# Reading a nanobody interface on a mycobacterial regulator

The surface this nanobody covers is a patch of helices and connecting loops on the propionyl-CoA carboxylase regulator from Mycobacteriaceae. It combines nonpolar side chains and exposed backbone with a lysine, an arginine and an aspartate. All structures and effects on binding described here are computed, not measured.

Target sequence: MRNTRREWDRTVTIDENAIQMRLGANIKACREKLGLAQTTLGERSGIHRTYINQLENGHKNLTVVVLSRLADALGTTPSALTKGILNEEPQDSDTDATG

Starting nanobody: QVQLQESGGGTVQPGGSLKLSCSAAPELISRGYNFGWFRQAPGQEREFVAGILWRWGNAYYADSVKGRFTISRDNAMNAVYLQMNSVKAEDTAVYYCAAARGLFPPGNVAAVDYWGQGTQVTVSS

Folding the sequences together gives this model.
Amino acid sequence: MRNTRREWDRTVTIDENAIQMRLGANIKACREKLGLAQTTLGERSGIHRTYINQLENGHKNLTVVVLSRLADALGTTPSALTKGILNEEPQDSDTDATG
Amino acid sequence: QVQLQESGGGTVQPGGSLKLSCSAAPELISRGYNFGWFRQAPGQEREFVAGILWRWGNAYYADSVKGRFTISRDNAMNAVYLQMNSVKAEDTAVYYCAAARGLFPPGNVAAVDYWGQGTQVTVSS
């Protein structure tokens, strides 16, 4: 029922695809900053490399436990990895001065 | 009680080498902190130099020092090192050891939890 996206859609809307893309991009950026291969991240986190590839490309809805394993393996925190995943601002570089 | 203590600063000629050390309190290591070096030249803001993941040993660098500086750590000594090679006049600064729960820049620039007192490095002929 496509036209059911009326008033309640506009007031309670979570863009799951955007969240997954942004979280995946954050994880990928962190991994690449450290010079880690996806296979190495998989070994450290206990997560299969194929799943790592899919999540970095925005194709997975991570559980909190999986996110925490990735954060630990990357030497960071779930808080850092989830920064900005709900950001809908016109320009990404100045979302909240996350410097 | 000091959490981070730097040593090894001094005067070095351009093209020379110098090794900085940082003694880290064991409780920072057990609480999952990562370590790094920042520097501050006169009249400048403090800038990131290098960081290291304590647990895994992975290192990362500011572009300005990549290929010339090496960060490392010694688990037995609870120490973080910065080997500075091929130094330039622009490397003259006070160098600070730093600790945080995440990676240093981006995202971590304002989130450093502990700073050392700093050690002066002067590159001069």

Numbering runs sequentially along each chain, without an antibody scheme. On the target, C30, K33, L34, R44, D72, A73 and A80 lie in helices, while G75, T76 and T77 lie in a loop. The nanobody reaches this surface with N34 in CDR1, with L53, R55, W56, N58 and Y60 in CDR2, and with L103 and F104 in CDR3.

Each step alters the incumbent, the best design so far, and is judged against it. Substitutions are always in the nanobody.

## Step 1: V109->L

V109, in CDR3, has no consistent contact with the target. Lengthening it to leucine leaves predicted binding essentially unchanged, and the incumbent stays. Leucine finds no lasting partner either, so the extra carbon apparently has nothing to bury itself against.

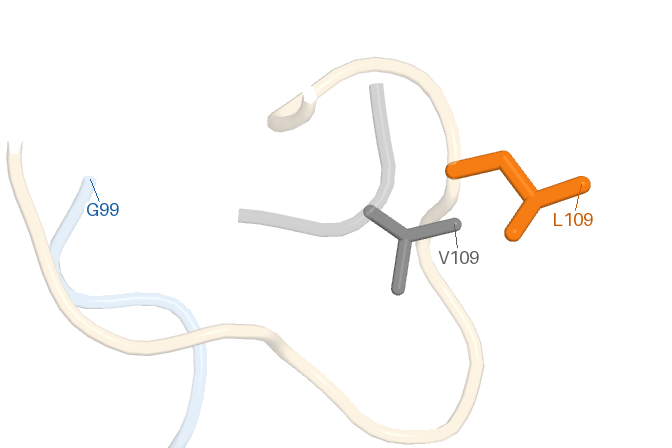
V109->L is shown with target G99, with the old side chain in gray, the new one in orange and target residues in blue. These views use one predicted model apiece and draw its polar contacts as dashes; only those that persist from model to model count as bonds in the text.

## Step 2: N34->D

The nanobody's N34 hydrogen-bonds to the backbone of target G75. With aspartate here, the design ranks far lower and has no reliably modelled binding position. Although similar in shape, aspartate carries a negative charge and lacks asparagine's hydrogen-bond donor. If the partner is the G75 carbonyl oxygen, a favorable pairing would become a repulsive one.

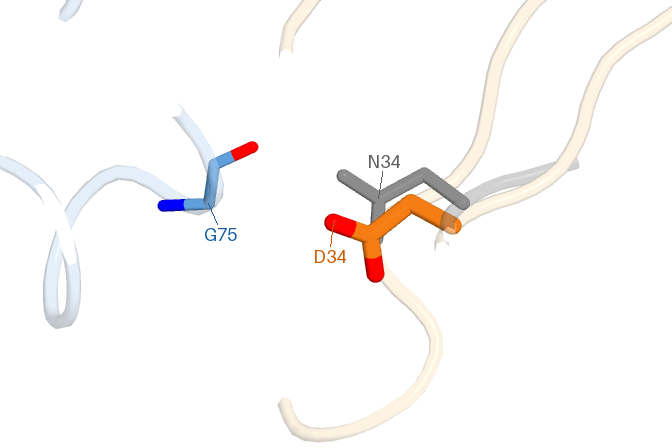
N34->D is shown with target G75.

## Step 3: V109->G

Glycine removes the side chain of V109, which makes no regular contact with the target. The variant ranks about level with the incumbent and is not kept. Glycine also stays clear of the target. Elsewhere, the nanobody's W56 gains a hydrogen bond to the backbone of target D72, without evident benefit.

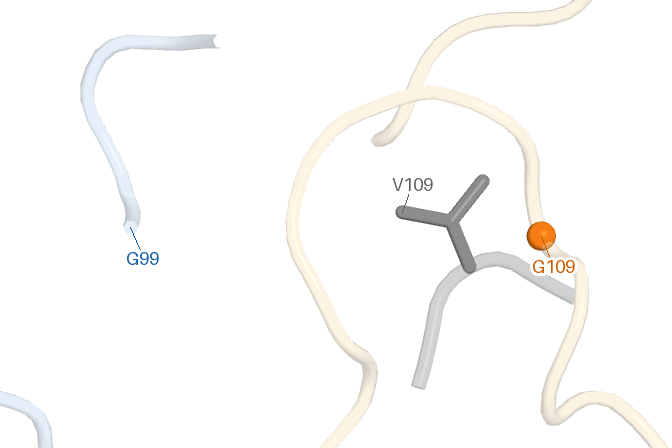
V109->G is shown with target G99.

## Step 4: V109->P

The same noncontacting valine now becomes proline, which restricts the backbone. Predicted binding is again about the same, so valine remains. Proline forms no stable contact. Tolerance of a larger, a smaller and a more rigid residue suggests that the interface asks little of this position.

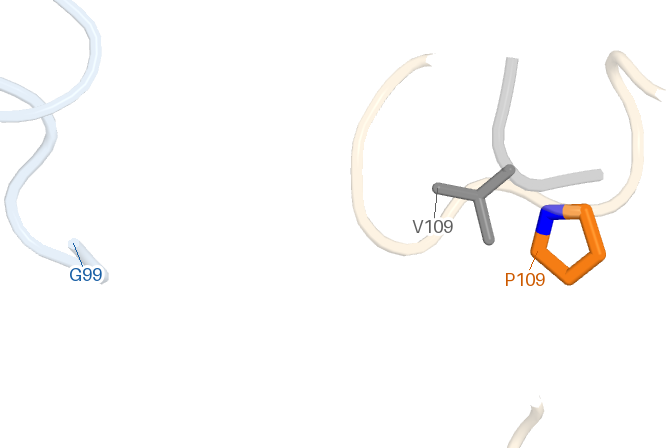
V109->P is shown with target G99.

## Step 5: N34->I

Isoleucine replaces the asparagine that bonds to the backbone of target G75. This variant is predicted to bind far more weakly, and its placement is uncertain. A hydrocarbon side chain cannot make that hydrogen bond. Since both a charged and a nonpolar replacement lose heavily, the amide itself probably matters.

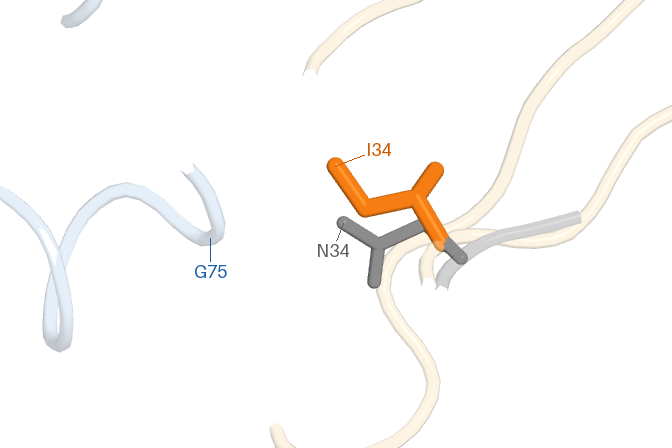
N34->I is shown with target G75.

## Step 6: G102->T

G102 in CDR3 only grazes target G75 and T76. Threonine improves predicted binding, and this design becomes the incumbent. The new side chain rests against target A80, while the nanobody's W56 loses its hydrogen bond to the backbone of target A73. A small branched residue may fill space that glycine leaves empty, or steady the loop.

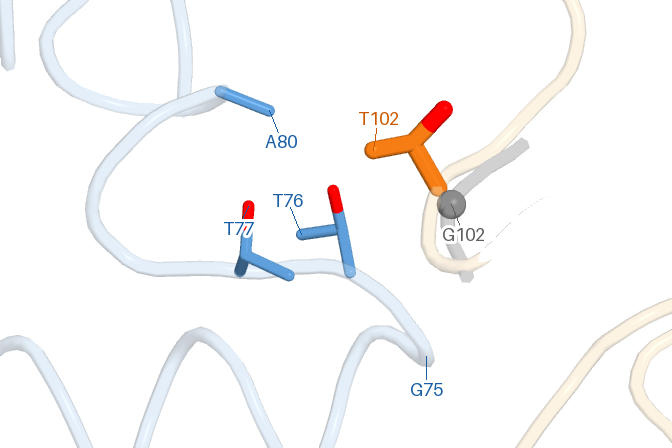
G102->T is shown with target G75, T76, T77 and A80.

## Step 7: F104->P

F104 in CDR3 uses its backbone to hydrogen-bond with target K33. Proline sharply reduces predicted binding, leaving no trustworthy model of the complex. It has no backbone NH to donate and constrains the loop, either of which could break that bond. The aromatic ring disappears too, so the cause is not isolated.

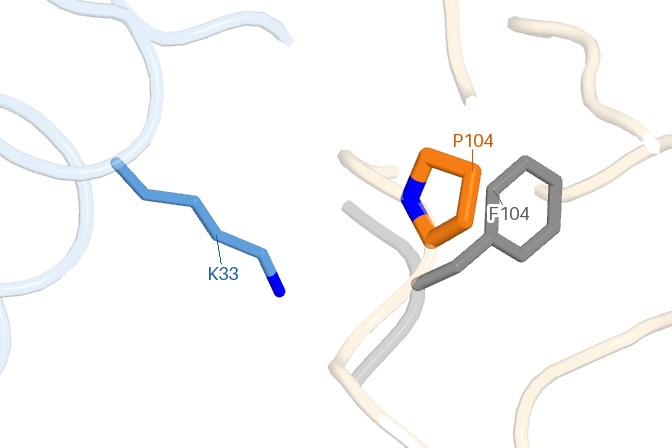
F104->P is shown with target K33, with the variant laid onto the earlier design's pose.

## Step 8: N58->D

N58 in CDR2 lies against target L34 and hydrogen-bonds to target R44. The aspartate variant ranks far higher and takes over as incumbent. D58 keeps the L34 contact and forms a salt bridge with R44. The likely explanation is that it preserves asparagine's shape while adding a charge that complements the arginine. The same chemical swap fares very differently in step 2, where the partner is uncharged backbone.

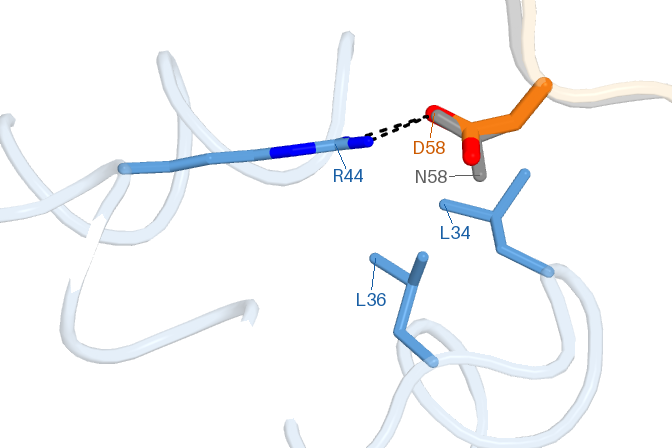
N58->D is shown with target L34, L36 and R44, with the old binder laid onto the new pose.

## Step 9: L53->Y

L53 in CDR2 nestles against target L34 and G75. With tyrosine, predicted binding drops steeply and the nanobody cannot be placed with confidence. Leucine seems to fit a confined, largely nonpolar space that a long, rigid ring with a hydroxyl tip would overfill.

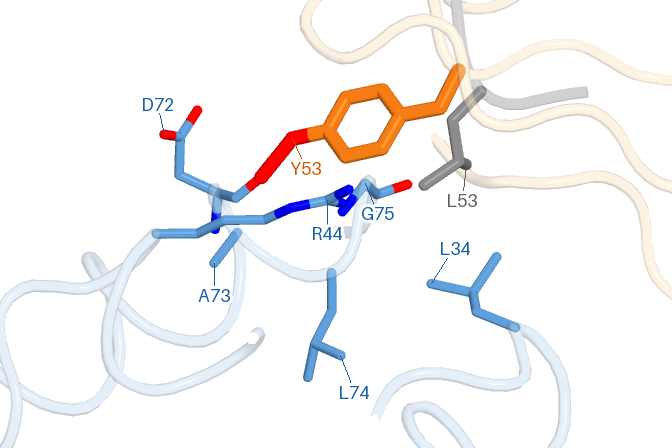
L53->Y is shown with target L34, R44, D72, A73, L74 and G75.

## Step 10: P106->Q

P106 in CDR3 just brushes target K33. Glutamine makes no appreciable difference to the ranking, and the incumbent stands. Its contact with K33 is equally faint, suggesting that this peripheral position neither needs the proline ring nor profits from an amide.

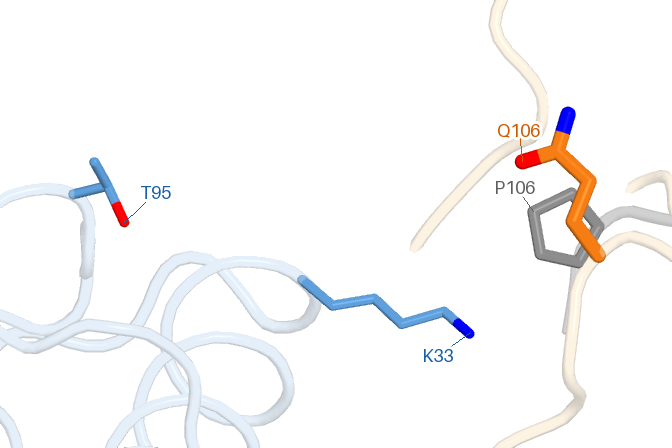
P106->Q is shown with target K33 and T95.

## Step 11: L103->I

L103 in CDR3 presses against target C30 and L34. In the incumbent's model it also meets T98, in the target's C-terminal tail, through packing and a backbone-to-backbone hydrogen bond. The isoleucine variant ranks lower and is dropped. I103 still touches C30 and L34 and adds K33, but loses T98. Branching closer to the backbone may fit less well, though the lost tail contact could also contribute.

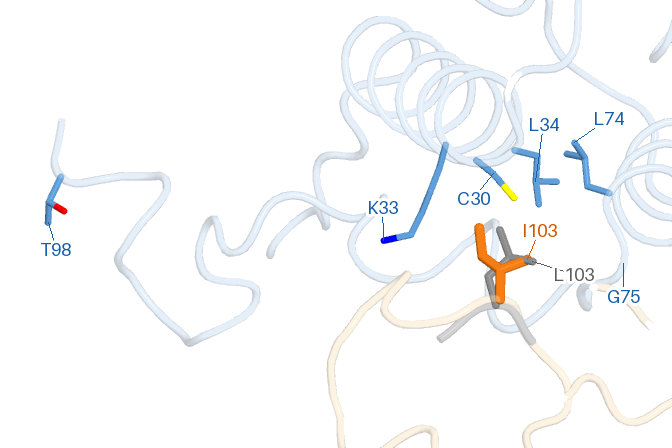
L103->I is shown with target C30, K33, L34, L74, G75 and T98.

## Step 12: D58->S

Serine replaces the aspartate that touches target L34 and forms a salt bridge with target R44. Predicted binding is reduced, so D58 stays. S58 manages a hydrogen bond to R44 but gives up both the charge pairing and the L34 contact. Of the three residues tried here, both neutral ones trail aspartate, supporting a role for the negative charge.

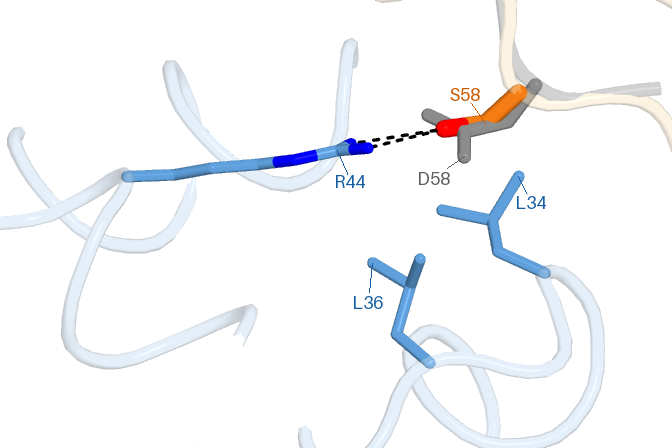
D58->S is shown with target L34, L36 and R44.

## Step 13: R101->Y/T102->Y

In CDR3, R101 skims target G75, T76 and T77, while T102 now sits against G99 at the target's C-terminus in the incumbent's model. The double tyrosine variant ranks far lower.

Y101 makes only glancing contact with G75 and T76, Y102 lies against C30, T76 and A80, and the nanobody settles in a different position. Its L103 loses target C30 and L34, and its F104 trades the backbone hydrogen bond to K33 for packing against that residue. The added rings plausibly displace CDR3, but this step alone cannot divide the blame.

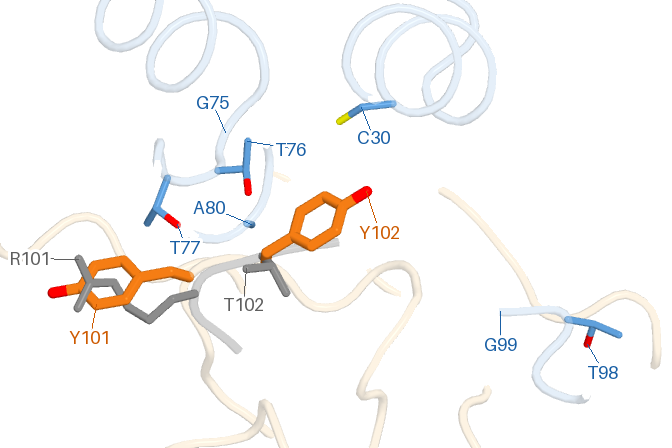
R101->Y/T102->Y is shown with target C30, G75, T76, T77, A80, T98 and G99.

## Step 14: T102->Y

This time only T102, which contacts target G99, becomes tyrosine. The design is predicted to bind more weakly than the incumbent, though the loss is smaller than with both tyrosines.

Y102 lies along target G75, T76 and T77, and the nanobody again moves. Its F104 gains contacts with C30 and K33 and a backbone hydrogen bond to T76. However, its N34 loses the bond to G75, and L103 comes away from target C30 and L34. Tyrosine thus appears too bulky for position 102, and R101->Y probably adds to the damage in the pair.

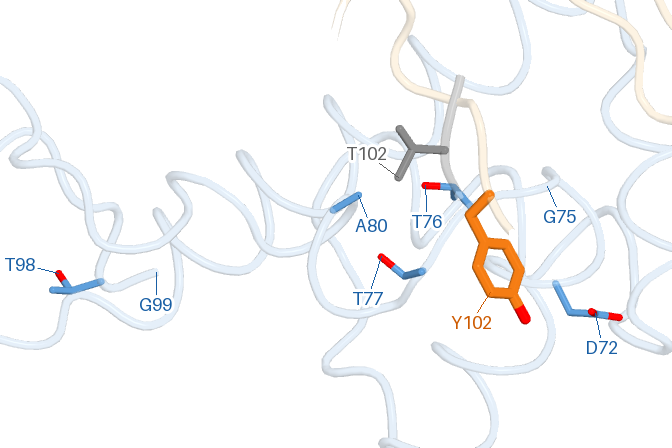
T102->Y is shown with target D72, G75, T76, T77, A80, T98 and G99.

## Step 15: R55->K/P106->A

R55 in CDR2 forms a salt bridge with target D72, and P106 lightly touches target K33. Together, the substitutions improve predicted binding, and both enter the incumbent. K55 preserves the salt bridge, while A106 has no persistent contact. These contacts do not explain the gain. Lysine might fit better or alanine might relax CDR3, but neither is tested alone.

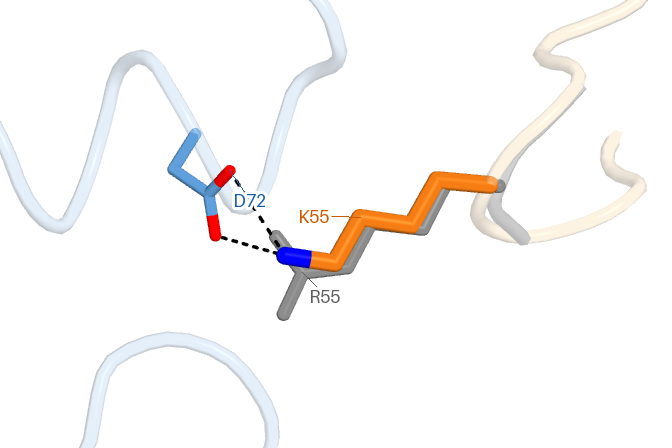
R55->K is shown with target D72.

## Step 16: N34->T

Threonine takes the place of the nanobody's N34, the partner of the target's G75 backbone. The variant ranks far lower. T34 scarcely reaches G75, and the hydrogen bond is gone. Its hydroxyl can donate a bond but sits closer to the backbone than asparagine's amide, so this position seems to need reach as well as a donor.

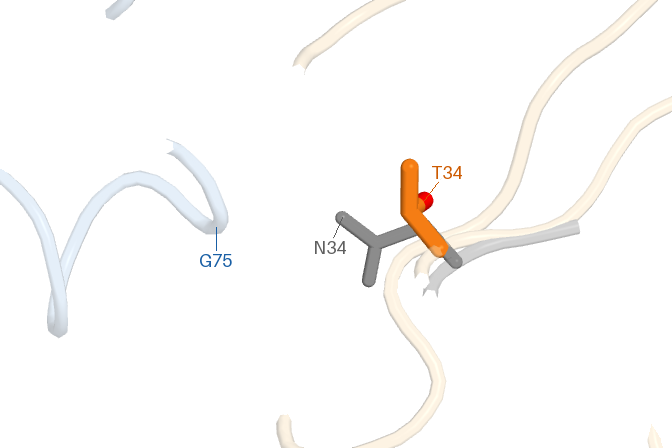
N34->T is shown with target G75.

## Step 17: L53->R/K55->Y

L53 contacts target L34 and G75, and K55 pairs with target D72. Changing both greatly reduces predicted binding, and no dependable binding position emerges. Arginine brings length and charge to a mostly nonpolar spot, while tyrosine cannot form the salt bridge. Either could be responsible, although step 9 already suggests that position 53 has little spare room.

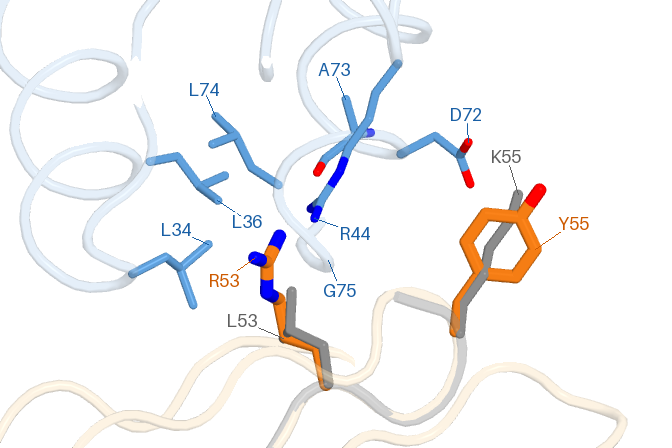
L53->R/K55->Y is shown with target L34, L36, R44, D72, A73, L74 and G75, with the variant laid onto the earlier design's pose.

## The resulting design

The best design comes from step 15 and carries R55->K/N58->D/G102->T/P106->A. It ranks far higher than the starting nanobody, and its interface is modelled with confidence.

Final nanobody: QVQLQESGGGTVQPGGSLKLSCSAAPELISRGYNFGWFRQAPGQEREFVAGILWKWGDAYYADSVKGRFTISRDNAMNAVYLQMNSVKAEDTAVYYCAAARTLFPAGNVAAVDYWGQGTQVTVSS

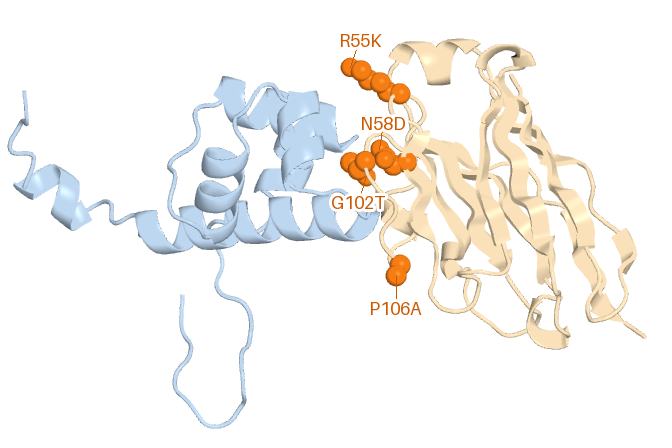
The final complex is shown with the target in pale blue, the nanobody in pale orange and side chains that differ from the start as orange spheres.

## What this target wants from a binder

The predictions favor complementary charges in CDR2: aspartate at nanobody position 58 facing target R44, and a positive residue at 55 facing target D72. They also favor asparagine at nanobody position 34, whose bond to the target's G75 backbone is not matched by aspartate, isoleucine or threonine.

For nonpolar packing, the models prefer leucine at 53, against target L34 and G75, and at 103, against target C30 and L34. F104 supplies a backbone hydrogen bond to target K33. Two aromatic residues, never varied here, complete the interface: W56 lies against target R44 and A73 and bonds to the D72 backbone, while Y60 covers target K33 and L34.

At 102, threonine is favored over glycine and tyrosine, although its contacts vary between models and it is not a principal contact in the final complex. Position 109 tolerates varied side chains, and 106 appears permissive too. The changes the predictions warn against most are bulky residues at 53 or in the 101–102 stretch, proline at 104, and loss of the amide at nanobody position 34.